Mutating a nanobody against a Lactobacillales DUF4649 protein

The starting design is a 120-residue nanobody that rests its three CDR loops and part of its framework against a largely helical face of the target, a DUF4649 domain-containing protein from Lactobacillales.

Target: MLEIHYSIGDSNEQVKTYEKASDFVAAQYKEVPDLQDNYRVIKALIDGKEVQLEESSIGGLFTYLNTK

Starting nanobody: QVQLVESGGGLVQAGGSLRLSCAASGFTFSDYGMAWYRQAPGKQRELVAAIFASGMRWYADFVKGRFTISRGNAKNTVYLQMNSLSVEDTAVYYCATIIFDSGVRRYQYWGQGTQVTVSS

Predicted starting complex, target first:
Amino acid sequence: MLEIHYSIGDSNEQVKTYEKASDFVAAQYKEVPDLQDNYRVIKALIDGKEVQLEESSIGGLFTYLNTK
Amino acid sequence: QVQLVESGGGLVQAGGSLRLSCAASGFTFSDYGMAWYRQAPGKQRELVAAIFASGMRWYADFVKGRFTISRGNAKNTVYLQMNSLSVEDTAVYYCATIIFDSGVRRYQYWGQGTQVTVSS
């Protein structure tokens, strides 16, 4: 399970979950993606384990997951 | 310049099969994910299947194991094998890629589409 804690600008923390990391990657391939590239990732967890991102944004998470 | 050219659409009876192809040029094919979308009349375009740069594949729930996405990197071509087709699969099918730069969607490219028509 992928759990994404993110914020839009200075907004409150929001959480989006996906059954699998591949579901998130596919969601970013939609004509209108689920989450915008520039949303800030506060933390991301795969099966409860925090992912260490080079860039802490939705775009950075996508790059990390799309190339693994 | 990026070019995507679909082929393989046509008329097929329910229960039948079709294989769609998409020839790609103008980018380093093996570095990018490719996707198939479809759009039925009066409906929004929807993602059908994707094959990621990693080689991992993804399918929408409505595919239900009937379609297989694949790629031949030596031929710069992505494929969609569609089996057990039903009338609900009737749509224009589009090949697409999204060019990302440092995780930012820079460009989204579409082919012209290929019509798939499933008769009952």
């Amino acid at each position: 399970m992928l759990e994404i804690h993110y914020s839009i600008g200075d907004s409150n923390e929001q959480v989006k979950t996906y059954e699998k990391a591949s579901d998130f990657v596919a969601a970013q391939y939609k004509e209108v993606p689920d989450l915008q590239d520039n949303y800030r990732v506060i933390k991301a967890l795969i099966d409860g384990k925090e992912v260490q991102l080079e860039e802490s944004s939705i775009g950075g998470l996508f790059t990390y997951l799309n190339t693994k | 310049q990026v070019q995507l050219v679909e082929s393989g659409g046509g008329l097929v009876q329910a229960g039948g099969s079709l294989r769609l192809s998409c020839a790609a040029s103008g980018f380093t094919f093996s570095d990018y994910g490719m996707a198939w979308y479809r759009q039925a009349p009066g409906k929004q375009r929807e993602l059908v299947a994707a094959i990621f740069a990693s080689g991992m594949r993804w399918y929408a729930d409505f595919v239900k194991g009937r379609f297989t996405i694949s790629r031949g990197n030596a031929k710069n071509t992505v494929y969609l094998q569609m089996n057990s087709l039903s009338v609900e699969d009737t749509a224009v099918y589009y090949c697409a890629t999204i060019i990302f730069d440092s995780g930012v969607r820079r460009y989204q490219y579409w082919g012209q589409g290929t019509q798939v028509t499933v008769s009952s």

Numbering is sequential along each chain. Target Tyr29 lies against binder Ala35, Leu47 and Ile98, and hydrogen-bonds with binder Gly33 and Tyr37. CDR2 covers target Ser22, Asp23, Val25 and Ala26, while binder Phe100 meets target Phe62.

All structures and outcomes here are unverified model predictions. Each design mutates the parent, the best nanobody so far, and is compared with it.

Q: What does W58L do in CDR2?

A: It is predicted to bind worse. Trp58 hydrogen-bonds to target Asp23 and rests on Ala26. The mutant cannot be placed reliably, but leucine is smaller and lacks a side-chain donor for that bond.

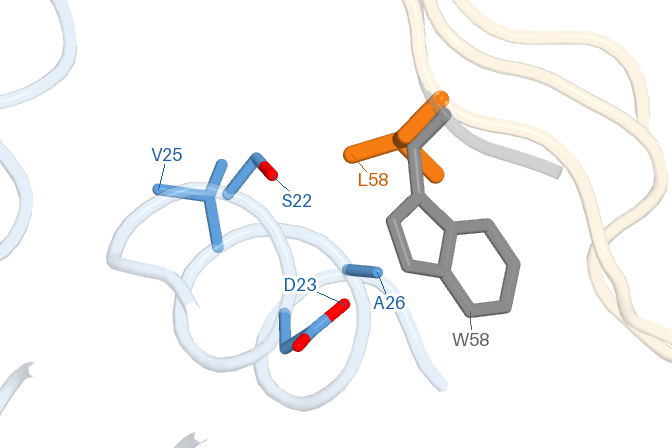
W58L, with the old side chain gray, the new one orange, and target Ser22, Asp23, Val25 and Ala26 blue. Dashes in these pictures mark polar contacts in a single prediction; the text goes by what most predictions agree on, which may be fewer bonds.

Q: How does I98L in CDR3 fare?

A: Predicted affinity is about the same, so the parent stays. Both side chains lie against target Tyr29, which seems to accept either hydrophobic shape.

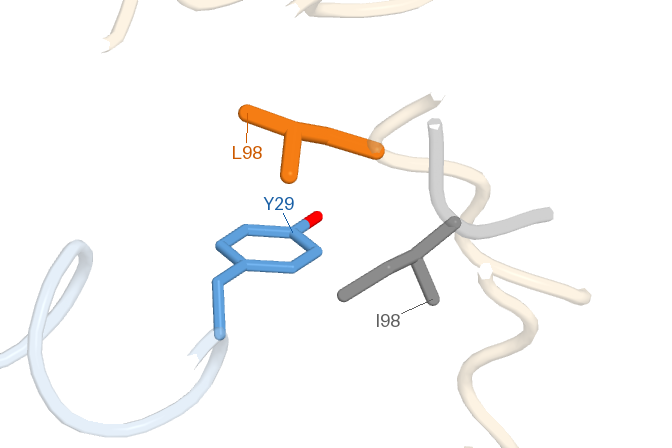
I98L beside target Tyr29, with the old binder overlaid on the new pose.

Q: What about F52Y in CDR2?

A: A weaker binder is expected. Phe52 sits against target Ser22 and Val25. Tyrosine's extra hydroxyl may be hard to accommodate there, though its placement is uncertain.

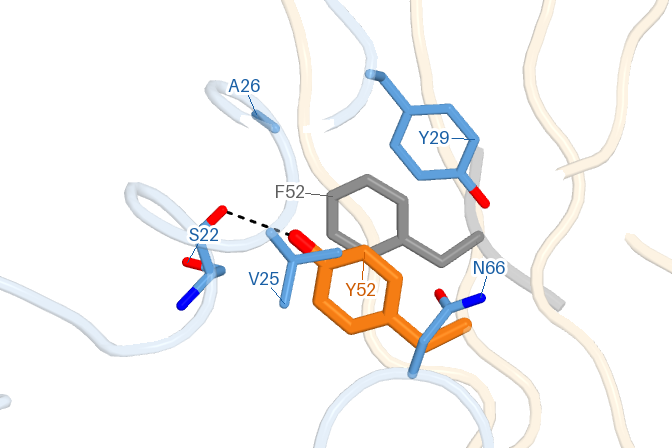
F52Y near target Ser22, Val25 and Asn66.

Q: What follows from I98T?

A: Predicted affinity is lower, and no dependable binding mode emerges. Threonine, smaller and more polar than isoleucine, probably covers the ring of target Tyr29 less well.

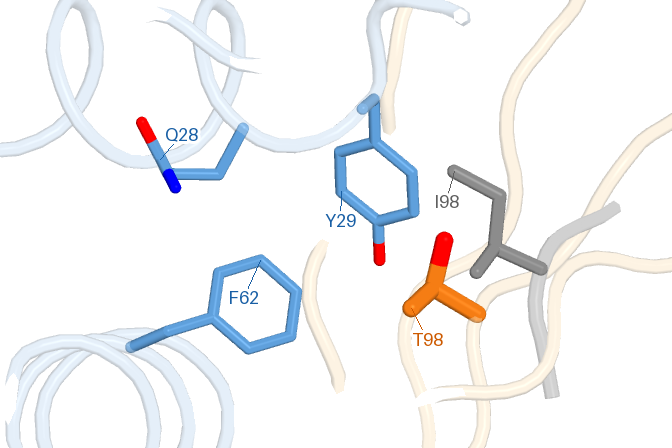
I98T near target Gln28, Tyr29 and Phe62.

Q: How does S102E in CDR3 compare?

A: It is predicted to bind about equally well and is not kept. Neither residue makes lasting contact with the target, so the added charge presumably faces solvent.

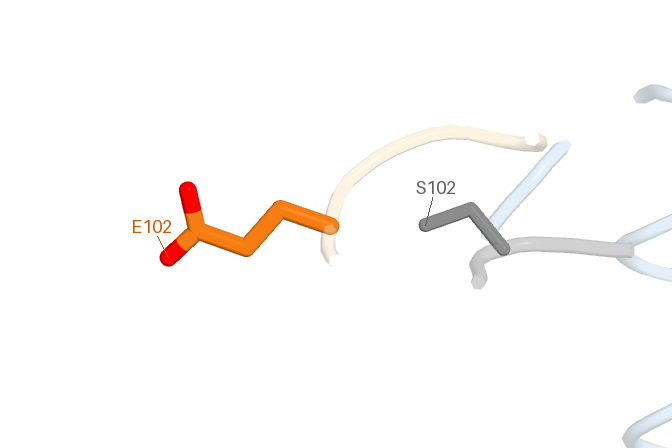
S102E, with the old binder overlaid on the new pose and no target residue nearby.

Q: What do F52L and A53Y in CDR2 do with R105W in CDR3?

A: Together they are predicted to destabilize the complex. In the parent, Phe52 covers target Ser22 and Val25, Ala53 grazes target Asn66, and Arg105 has no regular partner. Lost packing or added bulk could be responsible, but the pose is unreliable and no mutation is isolated.

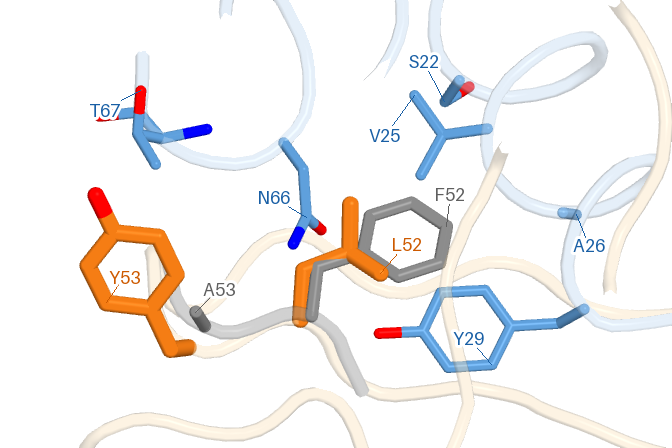
F52L and A53Y overlaid on the parent's pose, near target Ser22, Val25 and Asn66.

Q: What about G33D and A35P in CDR1, with G103S in CDR3?

A: This design is predicted to bind worse. Gly33 and Ala35 both meet target Tyr29, while Gly103 brushes target Gly59. The new contacts are uncertain, but aspartate might crowd the tyrosine, and proline might distort the binder's strand.

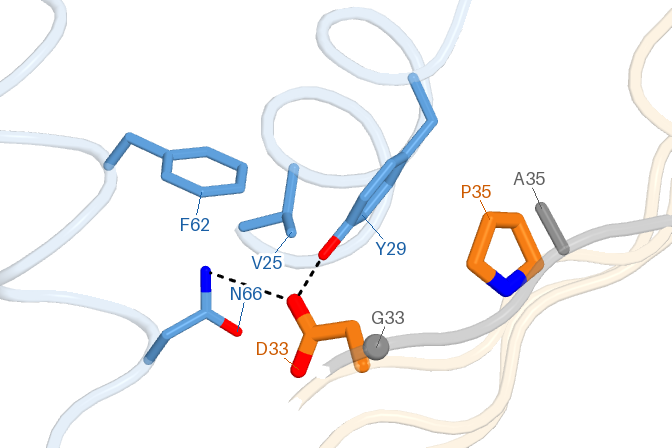
G33D and A35P near target Tyr29, Phe62 and Asn66.

Q: What does V104L do in CDR3?

A: Predicted affinity is essentially unchanged, and the parent stays. The longer leucine reaches target Glu55 where valine has no steady partner, but the contact brings no evident gain.

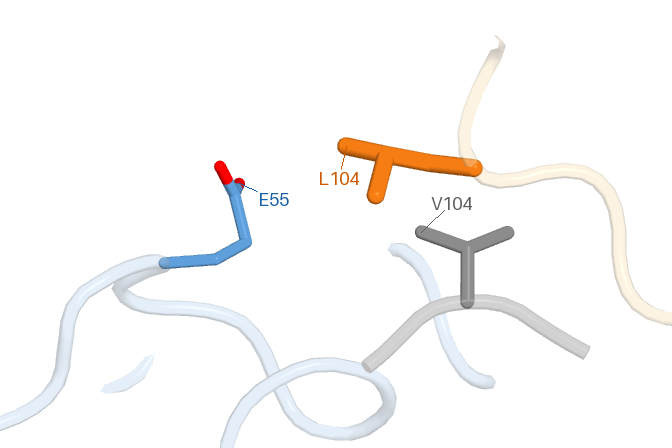
V104L beside target Glu55, with the old binder overlaid on the new pose.

Q: How do F52M and R57T in CDR2 fare with R105T in CDR3?

A: This is expected to be a far stronger binder and becomes the parent. Met52 keeps the contacts with target Ser22 and Val25 and adds Asn66. Thr57 grazes target Ser22, while Thr105, like both former arginines, makes no lasting contact.

Elsewhere, binder Asp31 and Gly33 gain backbone hydrogen bonds to target Lys68 and Asn66, and binder Tyr32 meets target Thr67. Hydrogen bonds from binder Ser54 to target Asn66 and binder Trp58 to target Asp23 are lost. Flexible methionine may let CDR1 settle against the target's C-terminal end, but the three mutations share the credit.

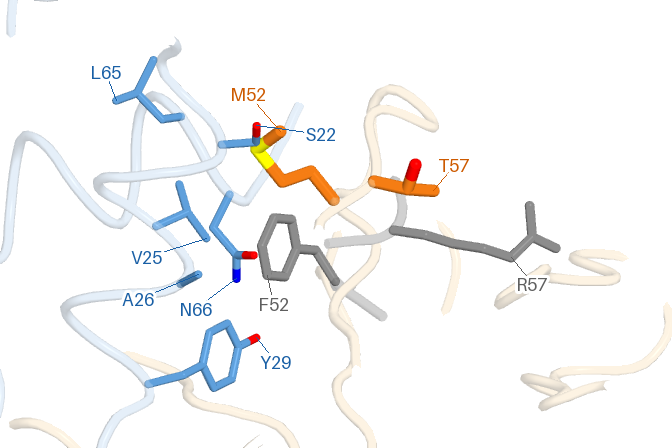
F52M and R57T with target Ser22, Val25 and Asn66.

Q: What follows from S30T in CDR1?

A: Predicted affinity is far lower. Ser30's faint contact with target Lys68 disappears, as does the backbone bond from binder Asp31 to that lysine. Threonine's branched side chain may shift the loop.

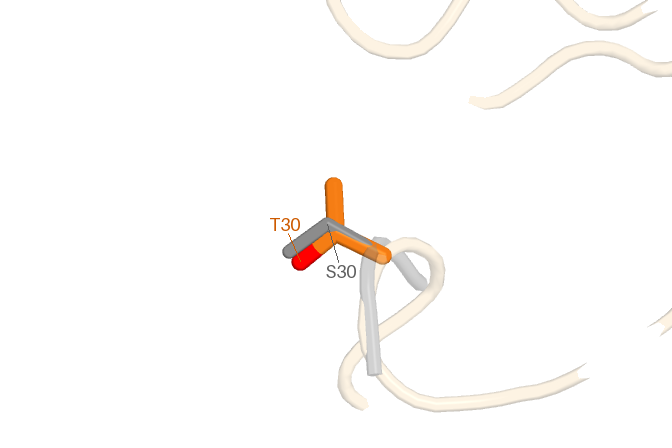
S30T, with no target residue close enough to show.

Q: What does V104L do in this parent?

A: It is predicted to bind better and is carried forward. Valine only brushes target Glu55, whereas leucine packs against it. The same contact was neutral earlier, so its value may depend on the rearranged interface.

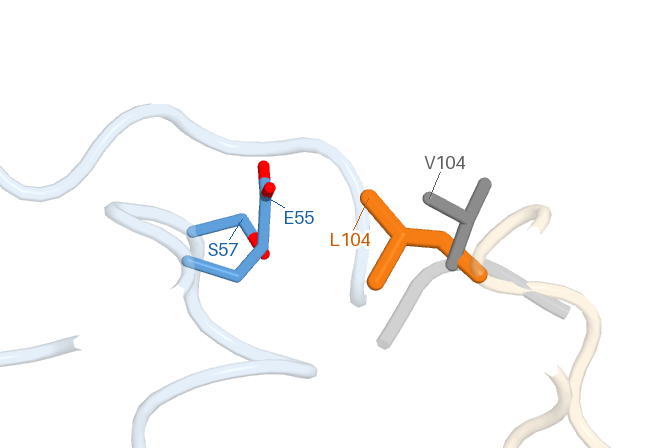
V104L near target Glu55 and Ser57.

Q: How does T57P in CDR2 compare?

A: It is predicted to destabilize the complex greatly. Both residues skim target Ser22, but binder Met52 loses contact with target Asn66. Proline restricts the backbone and removes an amide hydrogen, which may reshape CDR2.

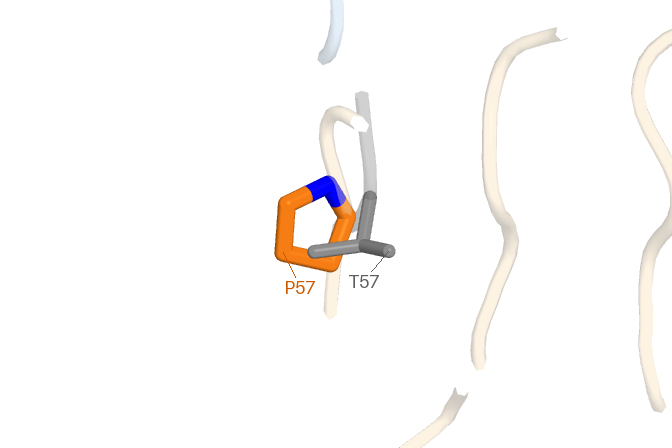
T57P, with no target residue close enough to show.

Q: What about Q108R in CDR3?

A: Predicted affinity is higher, making this the parent. Glutamine hardly reaches target Tyr29, while the longer arginine hydrogen-bonds to the backbone of target Tyr29 and Lys30. Its guanidinium group is well suited to carbonyl oxygens. Binder Trp110 also gains contact with target Glu31.

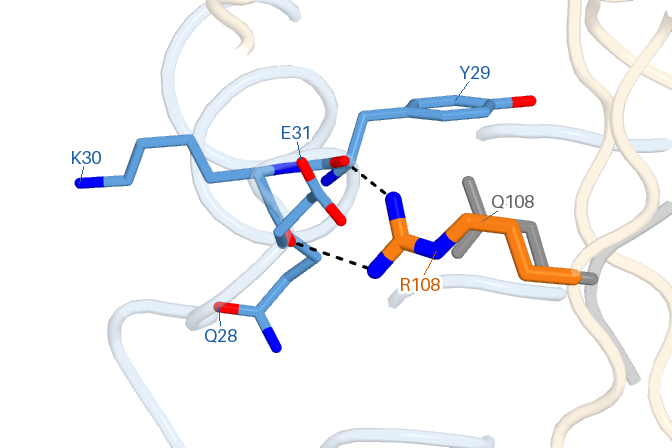
Q108R near target Tyr29, Lys30 and Glu31.

Q: And R108E at the same position?

A: A much weaker binder is expected. Glutamate cannot donate those hydrogen bonds and may be repelled by target Glu31. Binder Trp110 loses its contact there, and binder Trp58 loses the bond to target Asp23 that the parent has regained.

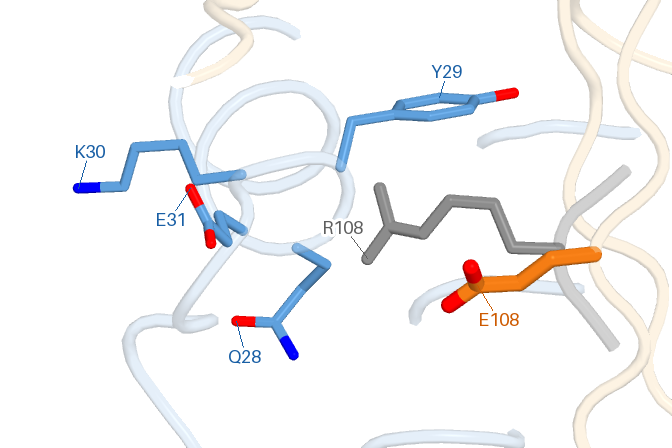
R108E near target Tyr29, Lys30 and Glu31.

Q: What does D31R in CDR1 do with M52L and S54N in CDR2?

A: The design is predicted to bind far worse. Arg31 loses the backbone bond to target Lys68, only grazing Asn66 and Thr67. Met52 touches target Ser22, Val25, Leu65 and Asn66, but leucine keeps just Val25. Asn54 adds only faint contacts, and binder Ala53 parts from target Lys68. The hold on the target's tail seems to loosen, though no single mutation can be blamed.

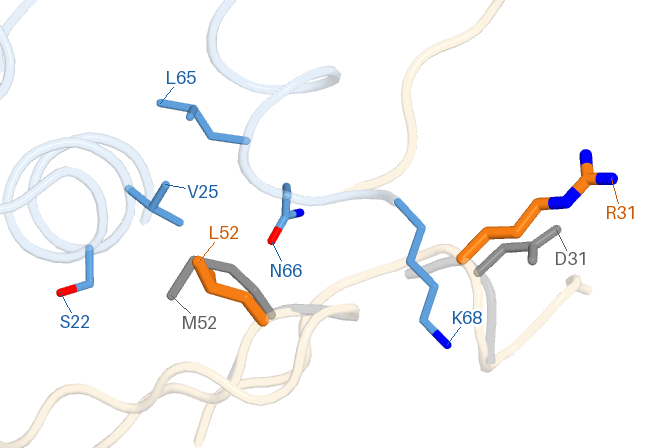
M52L and D31R with target Val25, Asn66 and Lys68.

Q: How does A53E in CDR2 fare with F100H and R108K in CDR3?

A: Predicted affinity is much lower, with no trustworthy pose. Ala53 fits against target Asn66 through Lys68, Phe100 against target Asp37, Gly59 and Phe62, and Arg108 bonds to the target's backbone. Glutamate's bulk and charge, histidine's polarity and lysine's single amino group could each contribute.

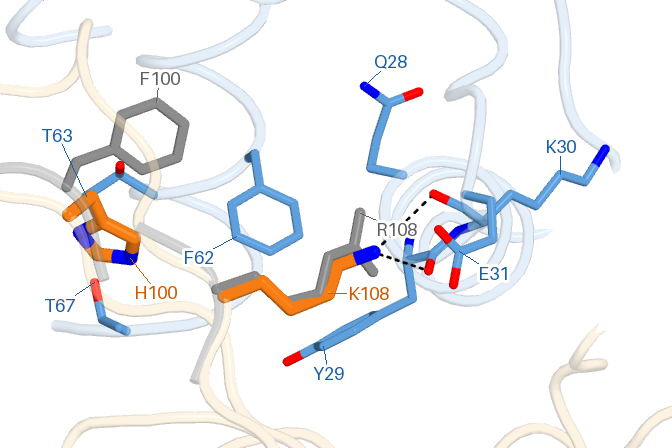
F100H and R108K with target Tyr29, Lys30 and Phe62.

Q: What about Y32R in CDR1, with I98D and R108T in CDR3?

A: They are predicted to destabilize the complex severely, leaving its geometry uncertain. Arginine replaces the ring resting on target Thr67, aspartate brings charge to where Ile98 meets target Tyr29 and Phe62, and threonine probably cannot reach the backbone that Arg108 binds. Any of these may matter.

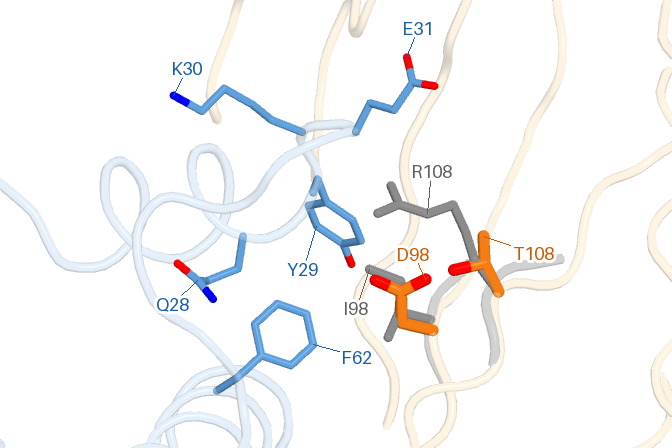
I98D and R108T with target Tyr29, Lys30 and Phe62.

Q: What does Y32S do in CDR1?

A: It is predicted to bind worse. Tyrosine lies against target Thr67, whereas little serine merely brushes Asn66. Binder Asp31 and Ala53 both lose their hold on target Lys68, suggesting that the ring helps position the tail.

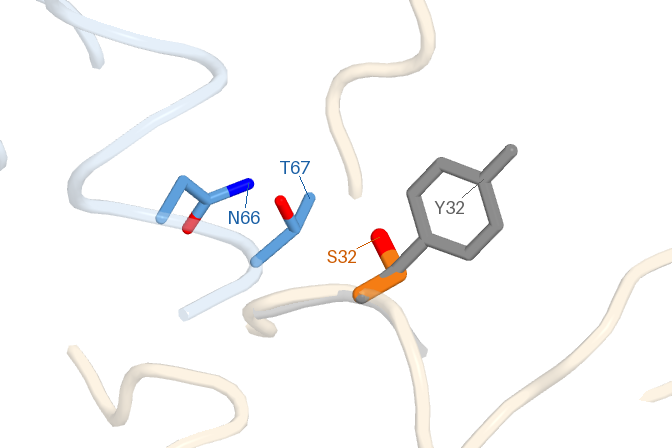
Y32S near target Asn66 and Thr67.

The best design overall carries F52M, R57T, V104L, R105T and Q108R. It is predicted to bind far better than the start, with a confidently modelled interface.

Final nanobody: QVQLVESGGGLVQAGGSLRLSCAASGFTFSDYGMAWYRQAPGKQRELVAAIMASGMTWYADFVKGRFTISRGNAKNTVYLQMNSLSVEDTAVYYCATIIFDSGLTRYRYWGQGTQVTVSS

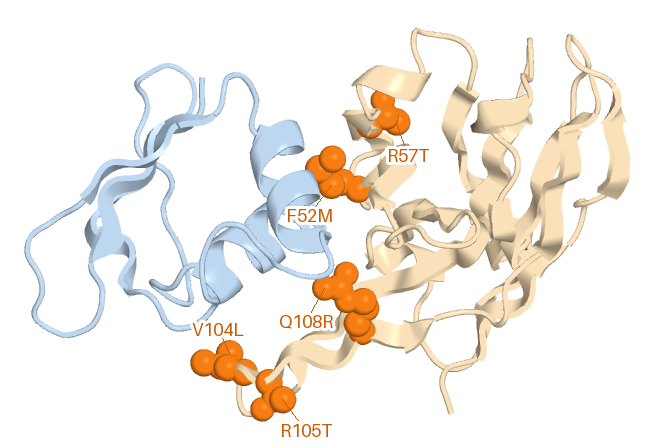
The final complex, with the target pale blue, the binder pale orange and the mutated side chains as orange spheres.

The predictions favor a binder that surrounds target Tyr29 and Phe62 with small residues at 33 and 35, Tyr37, and hydrophobic side chains at 47, 98 and 100. Trp58 suits target Asp23 and Ala26. Methionine looks best at 52, although it was introduced only alongside other mutations.

They also favor backbone hydrogen bonds from binder positions 31, 33 and 53 to target Asn66 and Lys68, supported by binder Ser30 and Tyr32. Binder Leu104 reaches target Glu55, and binder Arg108 supplies a long donor for the target's backbone. Binder Arg45 and Arg106 form salt bridges with target Glu31 and Asp37, respectively.

The changes they discourage are polar residues at 98, negative charge at 108, smaller side chains at 32 and 58, tyrosine at 52, and mutations likely to disturb loop shape, such as S30T and T57P.